Designing a minibinder against probable flagellum biosynthesis repressor protein FlbT

Target, FlbT from Alphaproteobacteria: MKSTLRISLKSGERIFINGAVLRVDRKVALEFLNDVTFLLENHVLQPDQATTPLRQLYFIAQMMLINPEGREQSMAMFRKSIIMLLNCFQNEEILAELKRVDAMVSSGRAFDALKAIRSLYTVEDRILSSDEMSPATIEQIRKEIAPWR

Starting binder: DLLDRFEKIAEKIAKVYEKLAKHIDPDIAAAFFAFSLALALVALSAFDDDDDEESKKEKKKAKKRFMKLARKENKKKISDEEIEEYEKLLDQ

This is the structural model for those sequences.
């Protein structure tokens, strides 16, 4: 048996596994004995939080995990969103990471894509709060997200 | 109430895309804004637990309001082709 994944769920917390929604009534530890696609409640982006370009991309990707039956529709939205994002942002780090995210989704790795998109939130927030970002500012942001890689 | 939630989300999205339009081609920002409104409706529909006929009527009403907001974006006209494209994404 290769390495297993262990997670903890708090009382009342939900987990999404292959379209099933589970809620636990107490703190529980789960051990996955094989590879499983899942989404923890604290990683689920709510609709009122999906208000920026990258948060919206995250939401589309999470729909692939939450609603696998609708994956083809989610892929269509994802493709359009990626194209718009690649034309929208000028930040080289965001552009490079978006291409990685696209490759992850195309290979069926939506959960990995979620982590990669989330790592760009700080860079996005910086861009949206500033009229201009200097190369030094971009380098500082890269240092802040490096541990997520 | 779905319409109230959508309007609040749409206001946040509009503020983001107004800032974005300072950094990118305004026609691209307008198209992306229209797409973002369609996505907000999809997101609200996906997280709505209620599947009864009242909820479905509310979703249709929100979709019509989305189209009205997309057409009233003052800074850039969104083409009818772009609106039709986003409607197809919502219906699929």
């Amino acid at each position: 048996m290769k390495s297993t994944l262990r997670i903890s769920l708090k009382s009342g917390e939900r987990i999404f596994i292959n379209g099933a929604v589970l809620r636990v009534d107490r703190k529980v530890a789960l051990e996955f004995l094989n590879d499983v696609t899942f989404l923890l409640e604290n990683h689920v982006l709510q609709p009122d939080q999906a208000t920026t370009p990258l948060r919206q991309l995250y939401f589309i990707a999470q729909m692939m995990l939450i609603n696998p039956e609708g994956r083809e529709q989610s892929m269509a939205m994802f493709r359009k969103s990626i194209i718009m994002l690649l034309n929208c942002f000028q930040n080289e780090e965001i552009l490079a990471e978006l291409k990685r995210v696209d490759a992850m989704v195309s290979s069926g790795r939506a959960f990995d894509a979620l982590k990669a998109i989330r790592s760009l939130y700080t860079v996005e927030d910086r861009i949206l709060s500033s009229d201009e970002m200097s190369p030094a500012t971009i380098e500082q942001i890269r240092k802040e997200i490096a541990p997520w890689r | 109430d779905l319409l109230d939630r959508f309007e609040k989300i749409a206001e946040k999205i509009a503020k983001v895309y107004e800032k974005l339009a300072k950094h990118i081609d305004p026609d691209i920002a307008a198209a992306f804004f229209a797409f973002s409104l369609a996505l907000a409706l999809v997101a609200l529909s996906a997280f709505d637990d209620d599947d009864d006929e009242e909820s479905k009527k509310e979703k249709k009403k929100a979709k019509k309001r989305f189209m009205k907001l997309a057409r009233k974006e003052n800074k850039k006209k969104i083409s009818d082709e772009e609106i039709e494209e986003y409607e197809k994404l919502l219906d699929q």

All structures and binding outcomes here are computational predictions, not experimental measurements.

1. The first candidate makes the change S36→R in binder helix 2. It scores far below the reference, the best design so far, which here is the starting binder. S36 hydrogen-bonds to target Q56, and with arginine the model cannot place the binder reliably. The long, charged side chain probably finds no room where serine sits.

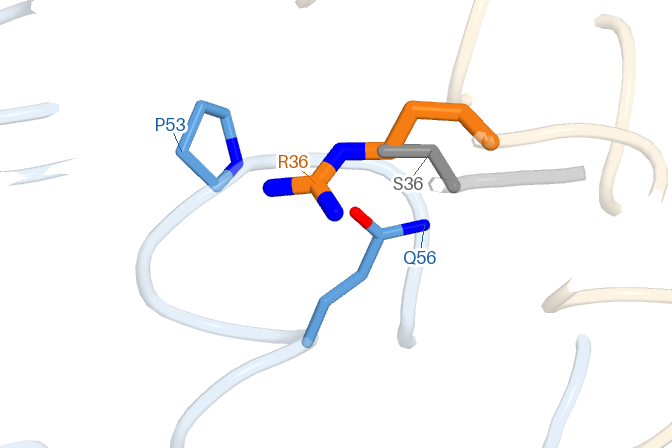
S36→R laid onto the earlier pose near target P53 and Q56, with the old side chain gray, the new one orange and target residues blue. Here and below, any dashes link polar atoms that lie close in one sampled model; the text counts only contacts that most of the models share.

2. Q92→K alters the binder's last residue, and the candidate scores level with the reference. Glutamine only grazes target Q73, and lysine finds no lasting partner, so little seems to be at stake. The reference stays.

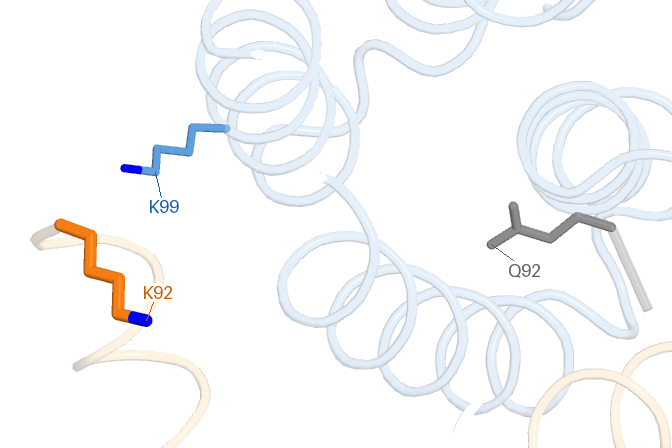
Q92→K near target K99, with the old binder laid onto the new pose.

3. L89→F, in binder helix 4, is predicted to strengthen binding. Leucine only brushes target M77, whereas phenylalanine rests against both M77 and Q73. The larger ring plausibly covers more surface, although the binder also shifts and S36 loses its backbone hydrogen bond to target Q56. This candidate becomes the reference.

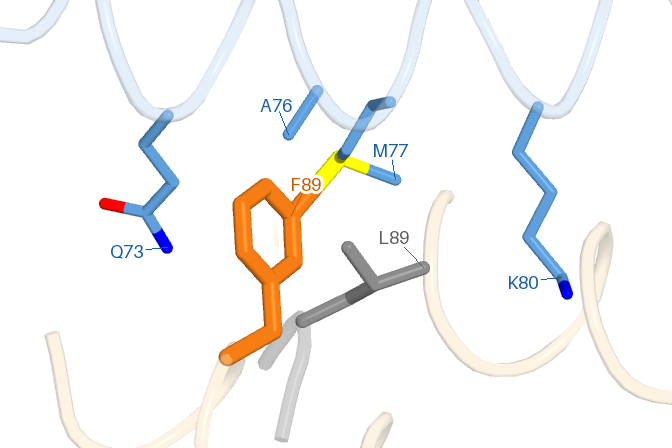
L89→F beside target Q73, A76, M77 and K80.

4. With I24→V, D27→K and L39→V, the binder is less likely to bind, by the model. The valines keep their predecessors' target partners, C88 for position 24 and Q56, I60 and M77 for position 39. Neither side chain at 27 holds a contact. The binder moves and even gains a few interactions, so the contacts do not explain the decline. The changes are set aside.

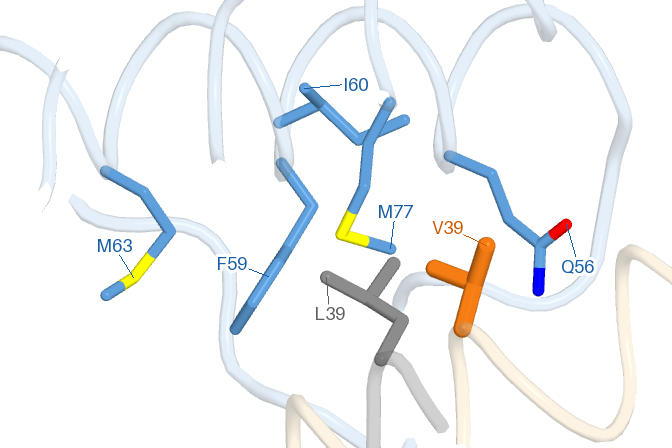
L39→V among target Q56, F59, I60, M63 and M77.

5. Together, K12→R, A43→I and Y86→I are predicted to destabilize the complex greatly. Binder R12 adds a hydrogen bond to the backbone of target D48, and I43 keeps alanine's partners, P47 and F59, while I86 loses a faint contact with K80. Binder I9 and L44 both part from target P47. A bulkier residue 43 may be crowding that patch, but no change is tested alone.

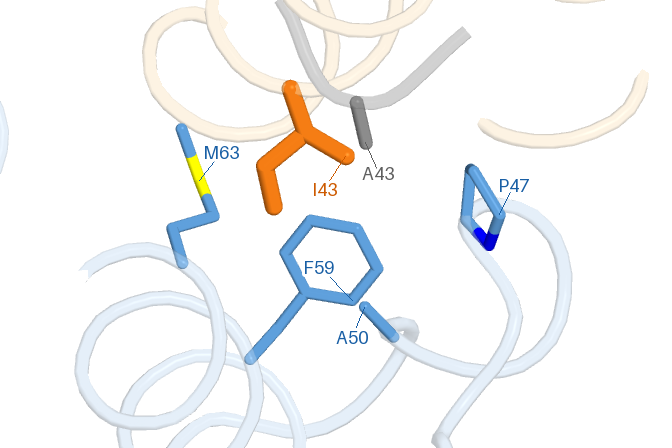
A43→I with target P47, A50, F59 and M63.

6. The candidate with L20→V, A31→Y and L44→Y scores far below the reference. Binder Y31 reaches target K80 and M84, but the shorter V20 lets go of L128, and Y44 fails to keep leucine's contact with P47. In the shifted pose, binder I9 and K12 also leave target P47 and T51. These nonpolar losses may outweigh the gains around helix 4.

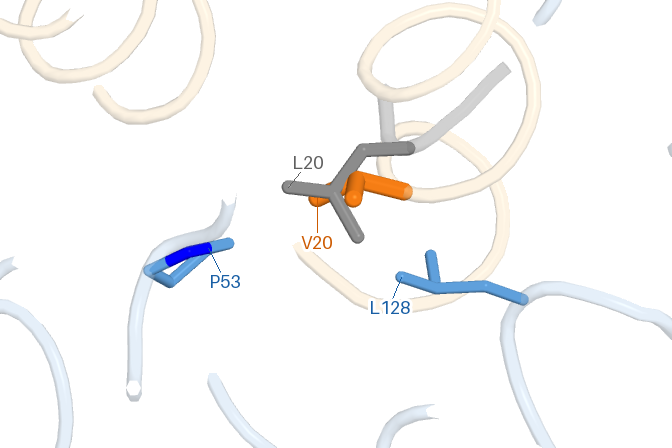
L20→V near target P53 and L128, with the old binder laid onto the new pose.

7. F35→Y, in binder helix 2, leaves predicted binding about the same. The ring still lies against target K80, S81 and M84. Tyrosine adds a hydrogen bond to the backbone of M77 but gives up nonpolar contact with M77 and I60. A hydroxyl must shed water to bond at an interface, so this may be an even trade. The reference keeps phenylalanine.

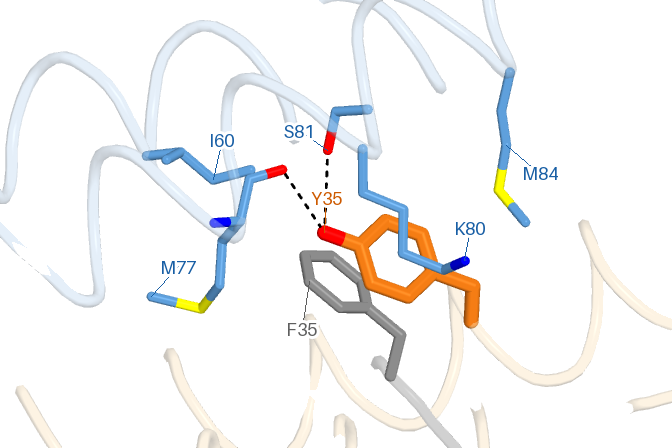
F35→Y among target I60, M77, K80, S81 and M84.

8. Combining F35→Q, L39→M, A43→G and F89→R makes the binder far less likely to bind, by the model. No trustworthy placement emerges. The original four residues cover a largely nonpolar stretch of the target, including P47, F59, I60, M77 and M84. Swapping two rings for polar side chains probably strips much of that cover, and glycine can loosen a helix.

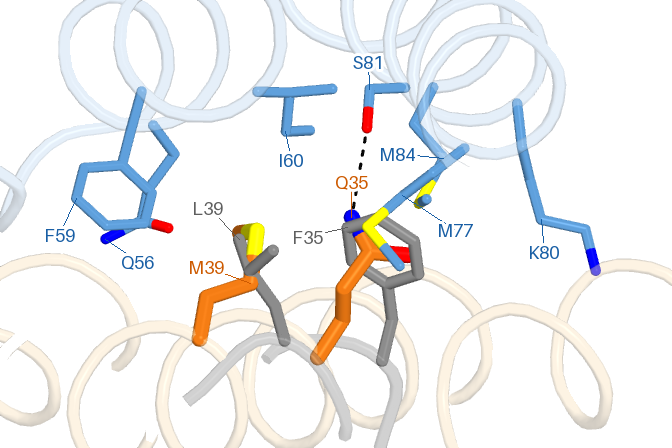
F35→Q and L39→M with target Q56, F59, I60, M77, K80, S81 and M84.

9. K22→Y, V42→S, F47→L and E82→D are together predicted to weaken binding. Binder Y22 gains backbone hydrogen bonds to target M133 and S134, and D82 preserves the salt bridge to K80. However, L47 touches only target P47, where phenylalanine also reached V44, Q46 and F59, and S42 loses a light contact with M63. The binder shifts, and the missing ring is a plausible cost.

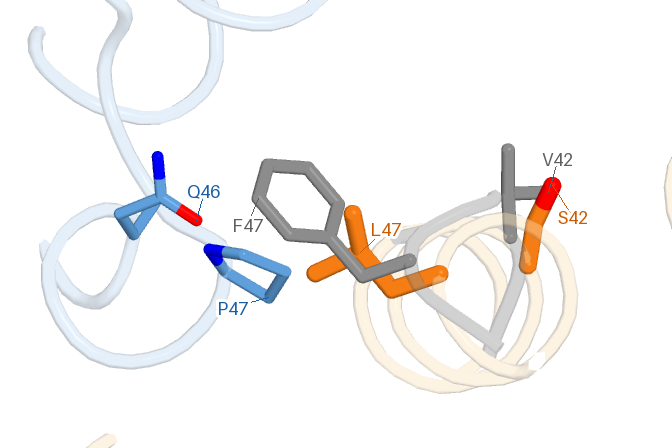
F47→L and V42→S near target Q46 and P47, with the old binder laid onto the new pose.

10. A candidate carrying I9→L, I24→V, F32→L and F35→Y scores above the reference. Binder L32 trades target P53 for C88 while keeping M84 and L85, and binder I28 joins V24 against C88. Y35 now hydrogen-bonds to target S81 as well as the M77 backbone, while L9 keeps D48 but loses P47. Since F35→Y alone was neutral, the gain may come from the other changes or the combination. All four enter the new reference.

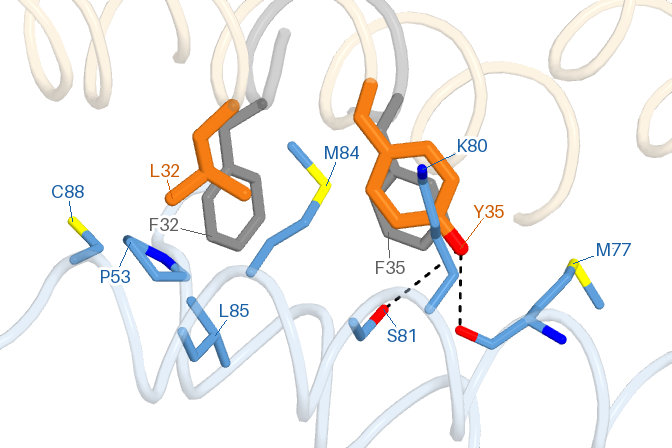
F35→Y and F32→L beside target P53, M77, K80, S81, M84, L85 and C88.

11. Y17→F, Y35→F and F89→I make no clear difference to predicted binding. Binder F17 loosens its contact with target P53, and I89 keeps M77 but not A76. F35 gives up both hydrogen bonds and regains target I60. As in candidate 7, the ring at 35 seems to matter more than its hydroxyl. The reference stands.

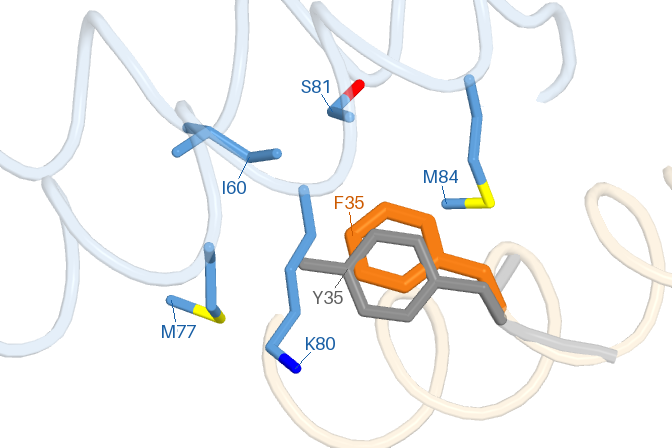
Y35→F among target I60, M77, K80, S81 and M84, with the old binder laid onto the new pose.

12. The changes A46→I, F47→L and Y86→E are predicted to destabilize the complex. Binder I46 reaches target M63, but E86 loses K80 and L47 again holds only P47, dropping V44 and F59. As the pose moves, binder Y35 also loses its bond to target S81. Both candidates with L47 decline, which suggests a need for the larger ring without isolating it.

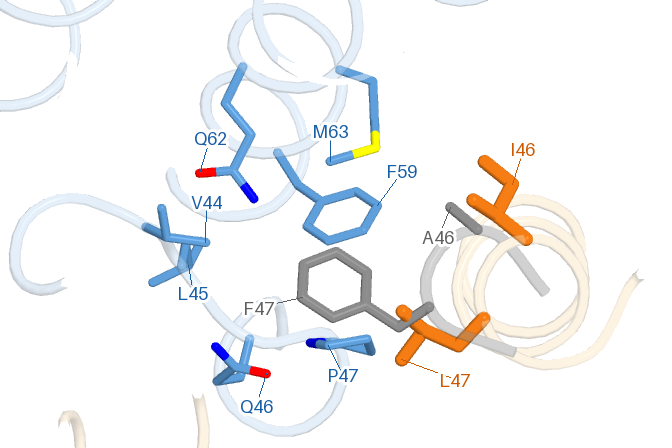
F47→L and A46→I with target V44, L45, Q46, P47, F59, Q62 and M63.

13. By the model, L39→Q, A43→G and F47→Y leave the binder less likely to bind. Binder Q39 puts a polar amide against nonpolar target I60 and M77. Lacking alanine's methyl group, G43 only skims target P47 and F59, and Y47 keeps those two but loses V44. Poorer nonpolar packing along helix 2 is a reasonable explanation.

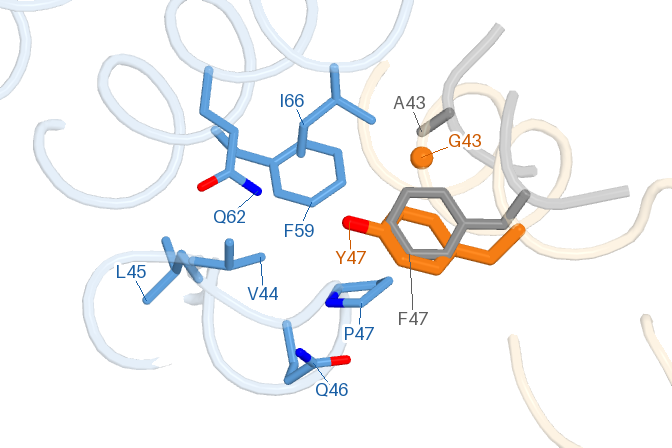
F47→Y and A43→G with target V44, L45, Q46, P47, F59, Q62 and I66.

14. D27→K, L39→V and K77→Y are predicted to stabilize the complex. Binder Y77, in a loop, lies against target E144 and hydrogen-bonds to it, where lysine had no stable partner. V39 adds target M77 to Q56 and I60, and K27 stays free. The pose shifts, bringing binder E18, A21 and F33 against target R142, I141 and I145, and this wider interface may explain the gain. D27→K and L39→V also appeared in candidate 4, so Y77 is a tempting cause, but the background differs too. All three pass into the new reference.

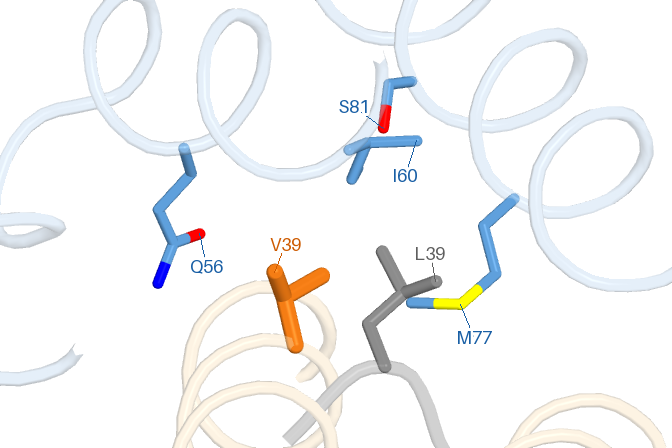
L39→V beside target Q56, I60, M77 and S81.

15. N74→R, in binder helix 3, scores below the reference. Asparagine lightly touches target E144, but arginine settles against M84 instead of pairing with that acid. The binder moves and loses its new contacts with target I141, R142 and I145. Here a single change appears to cost more through the pose than it gains locally.

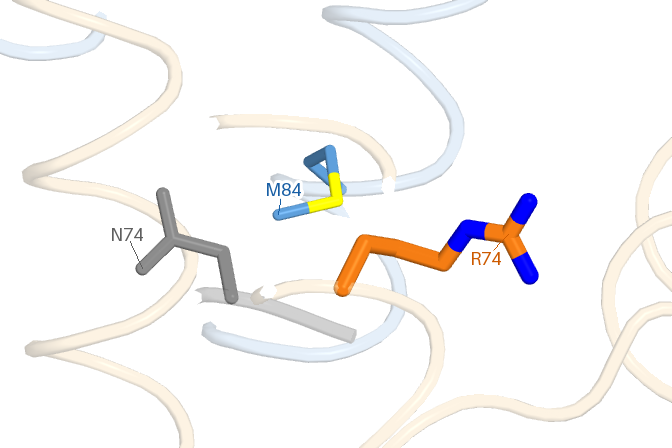
N74→R near target M84, with the old binder laid onto the new pose.

16. With K19→F, K22→F, Y77→D and Q92→L, the model predicts weaker binding. Binder F19 adds target M133 to L128, and L92 keeps Q73. F22 still meets target M133 and I138 but cannot form lysine's salt bridge to D131. D77 loses target E144, which a like charge would tend to repel. The added nonpolar contact apparently cannot replace these polar pairings.

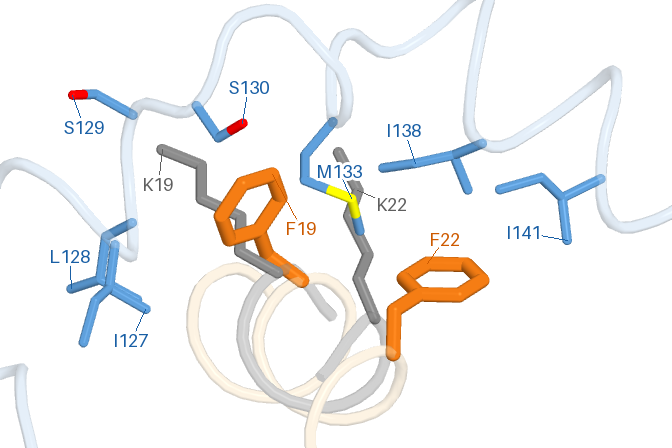
K22→F and K19→F with target I127, L128, S129, S130, M133, I138 and I141, the old binder laid onto the new pose.

17. F33→I, N74→L, Y77→L and Y86→I are predicted to weaken binding sharply. Binder L74 and L77 both leave target E144, with L77 turning to M84. I33 moves from target I145 to I141, and I86 loses K80. In the shifted pose, binder E18 and A21 also lose target R142 and I141. As in candidate 15, the decline may reflect a poorer fit to this target helix.

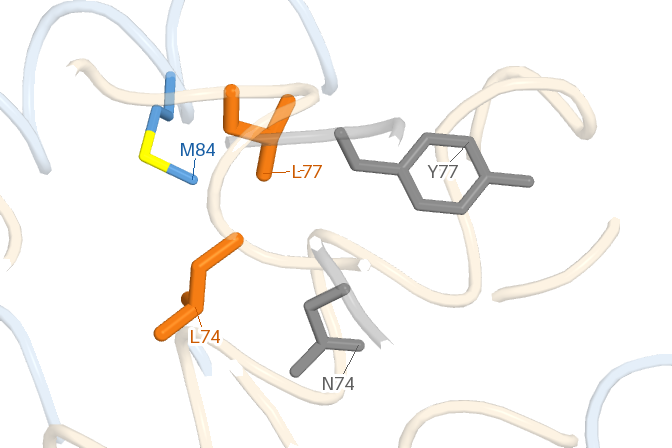
Y77→L and N74→L near target M84, with the old binder laid onto the new pose.

18. The candidate with A21→H, L32→R, A46→D and E85→L scores far below the reference. The model finds no dependable pose. Arginine brings a charge to where binder L32 met target M84, L85 and C88, and aspartate brings one near M63. Histidine may crowd target I141, and leucine cannot keep binder E85's salt bridge to K80. Any of these could contribute.

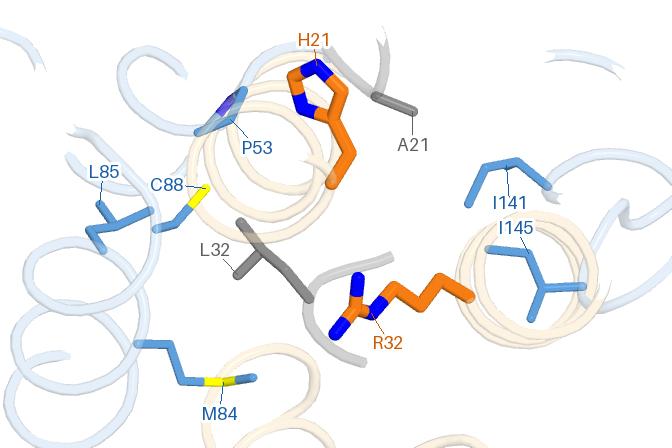
L32→R and A21→H laid onto the earlier pose, with target P53, M84, L85, C88, I141 and I145.

The best design overall is candidate 14, which scores far above the starting binder and has a confidently predicted interface. It carries I9→L, I24→V, D27→K, F32→L, F35→Y, L39→V, K77→Y and L89→F.

Final binder: DLLDRFEKLAEKIAKVYEKLAKHVDPKIAAALFAYSLAVALVALSAFDDDDDEESKKEKKKAKKRFMKLARKENKKYISDEEIEEYEKFLDQ

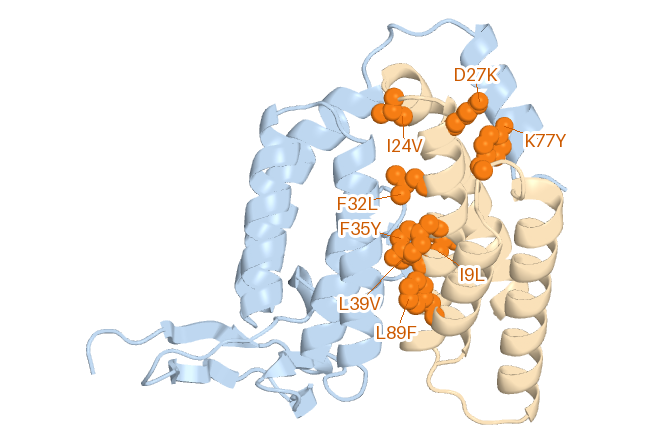
The final complex, with the target pale blue, the binder pale orange and side chains that differ from the start as orange spheres.

The predictions favor a mostly nonpolar face on binder helix 2. That means leucine or phenylalanine at 32 against target M84 and L85, either phenylalanine or tyrosine at 35, and valine or leucine at 39 against I60. Alanine at 43 and phenylalanine at 47 suit target P47 and F59, while serine at 36 suits Q56. In helix 4, phenylalanine at 89 beside target M77 is the only gain traced to a single change, though isoleucine is tolerated in one combination.

Around that core, the predictions favor keeping binder V16 and L20 against target L128, and A21 and F33 against I141 and I145. They also favor polar partners for the target's charges: binder K22 for D131, Y77 for E144, and E82 and E85 for K80, with Y86 alongside. Arginine at 36 or 74 is disfavored on its own. On weaker evidence from grouped changes, the predictions argue against charged or amide side chains in the nonpolar core, glycine or extra bulk at 43, and removing the rings at 47, 77 or 86.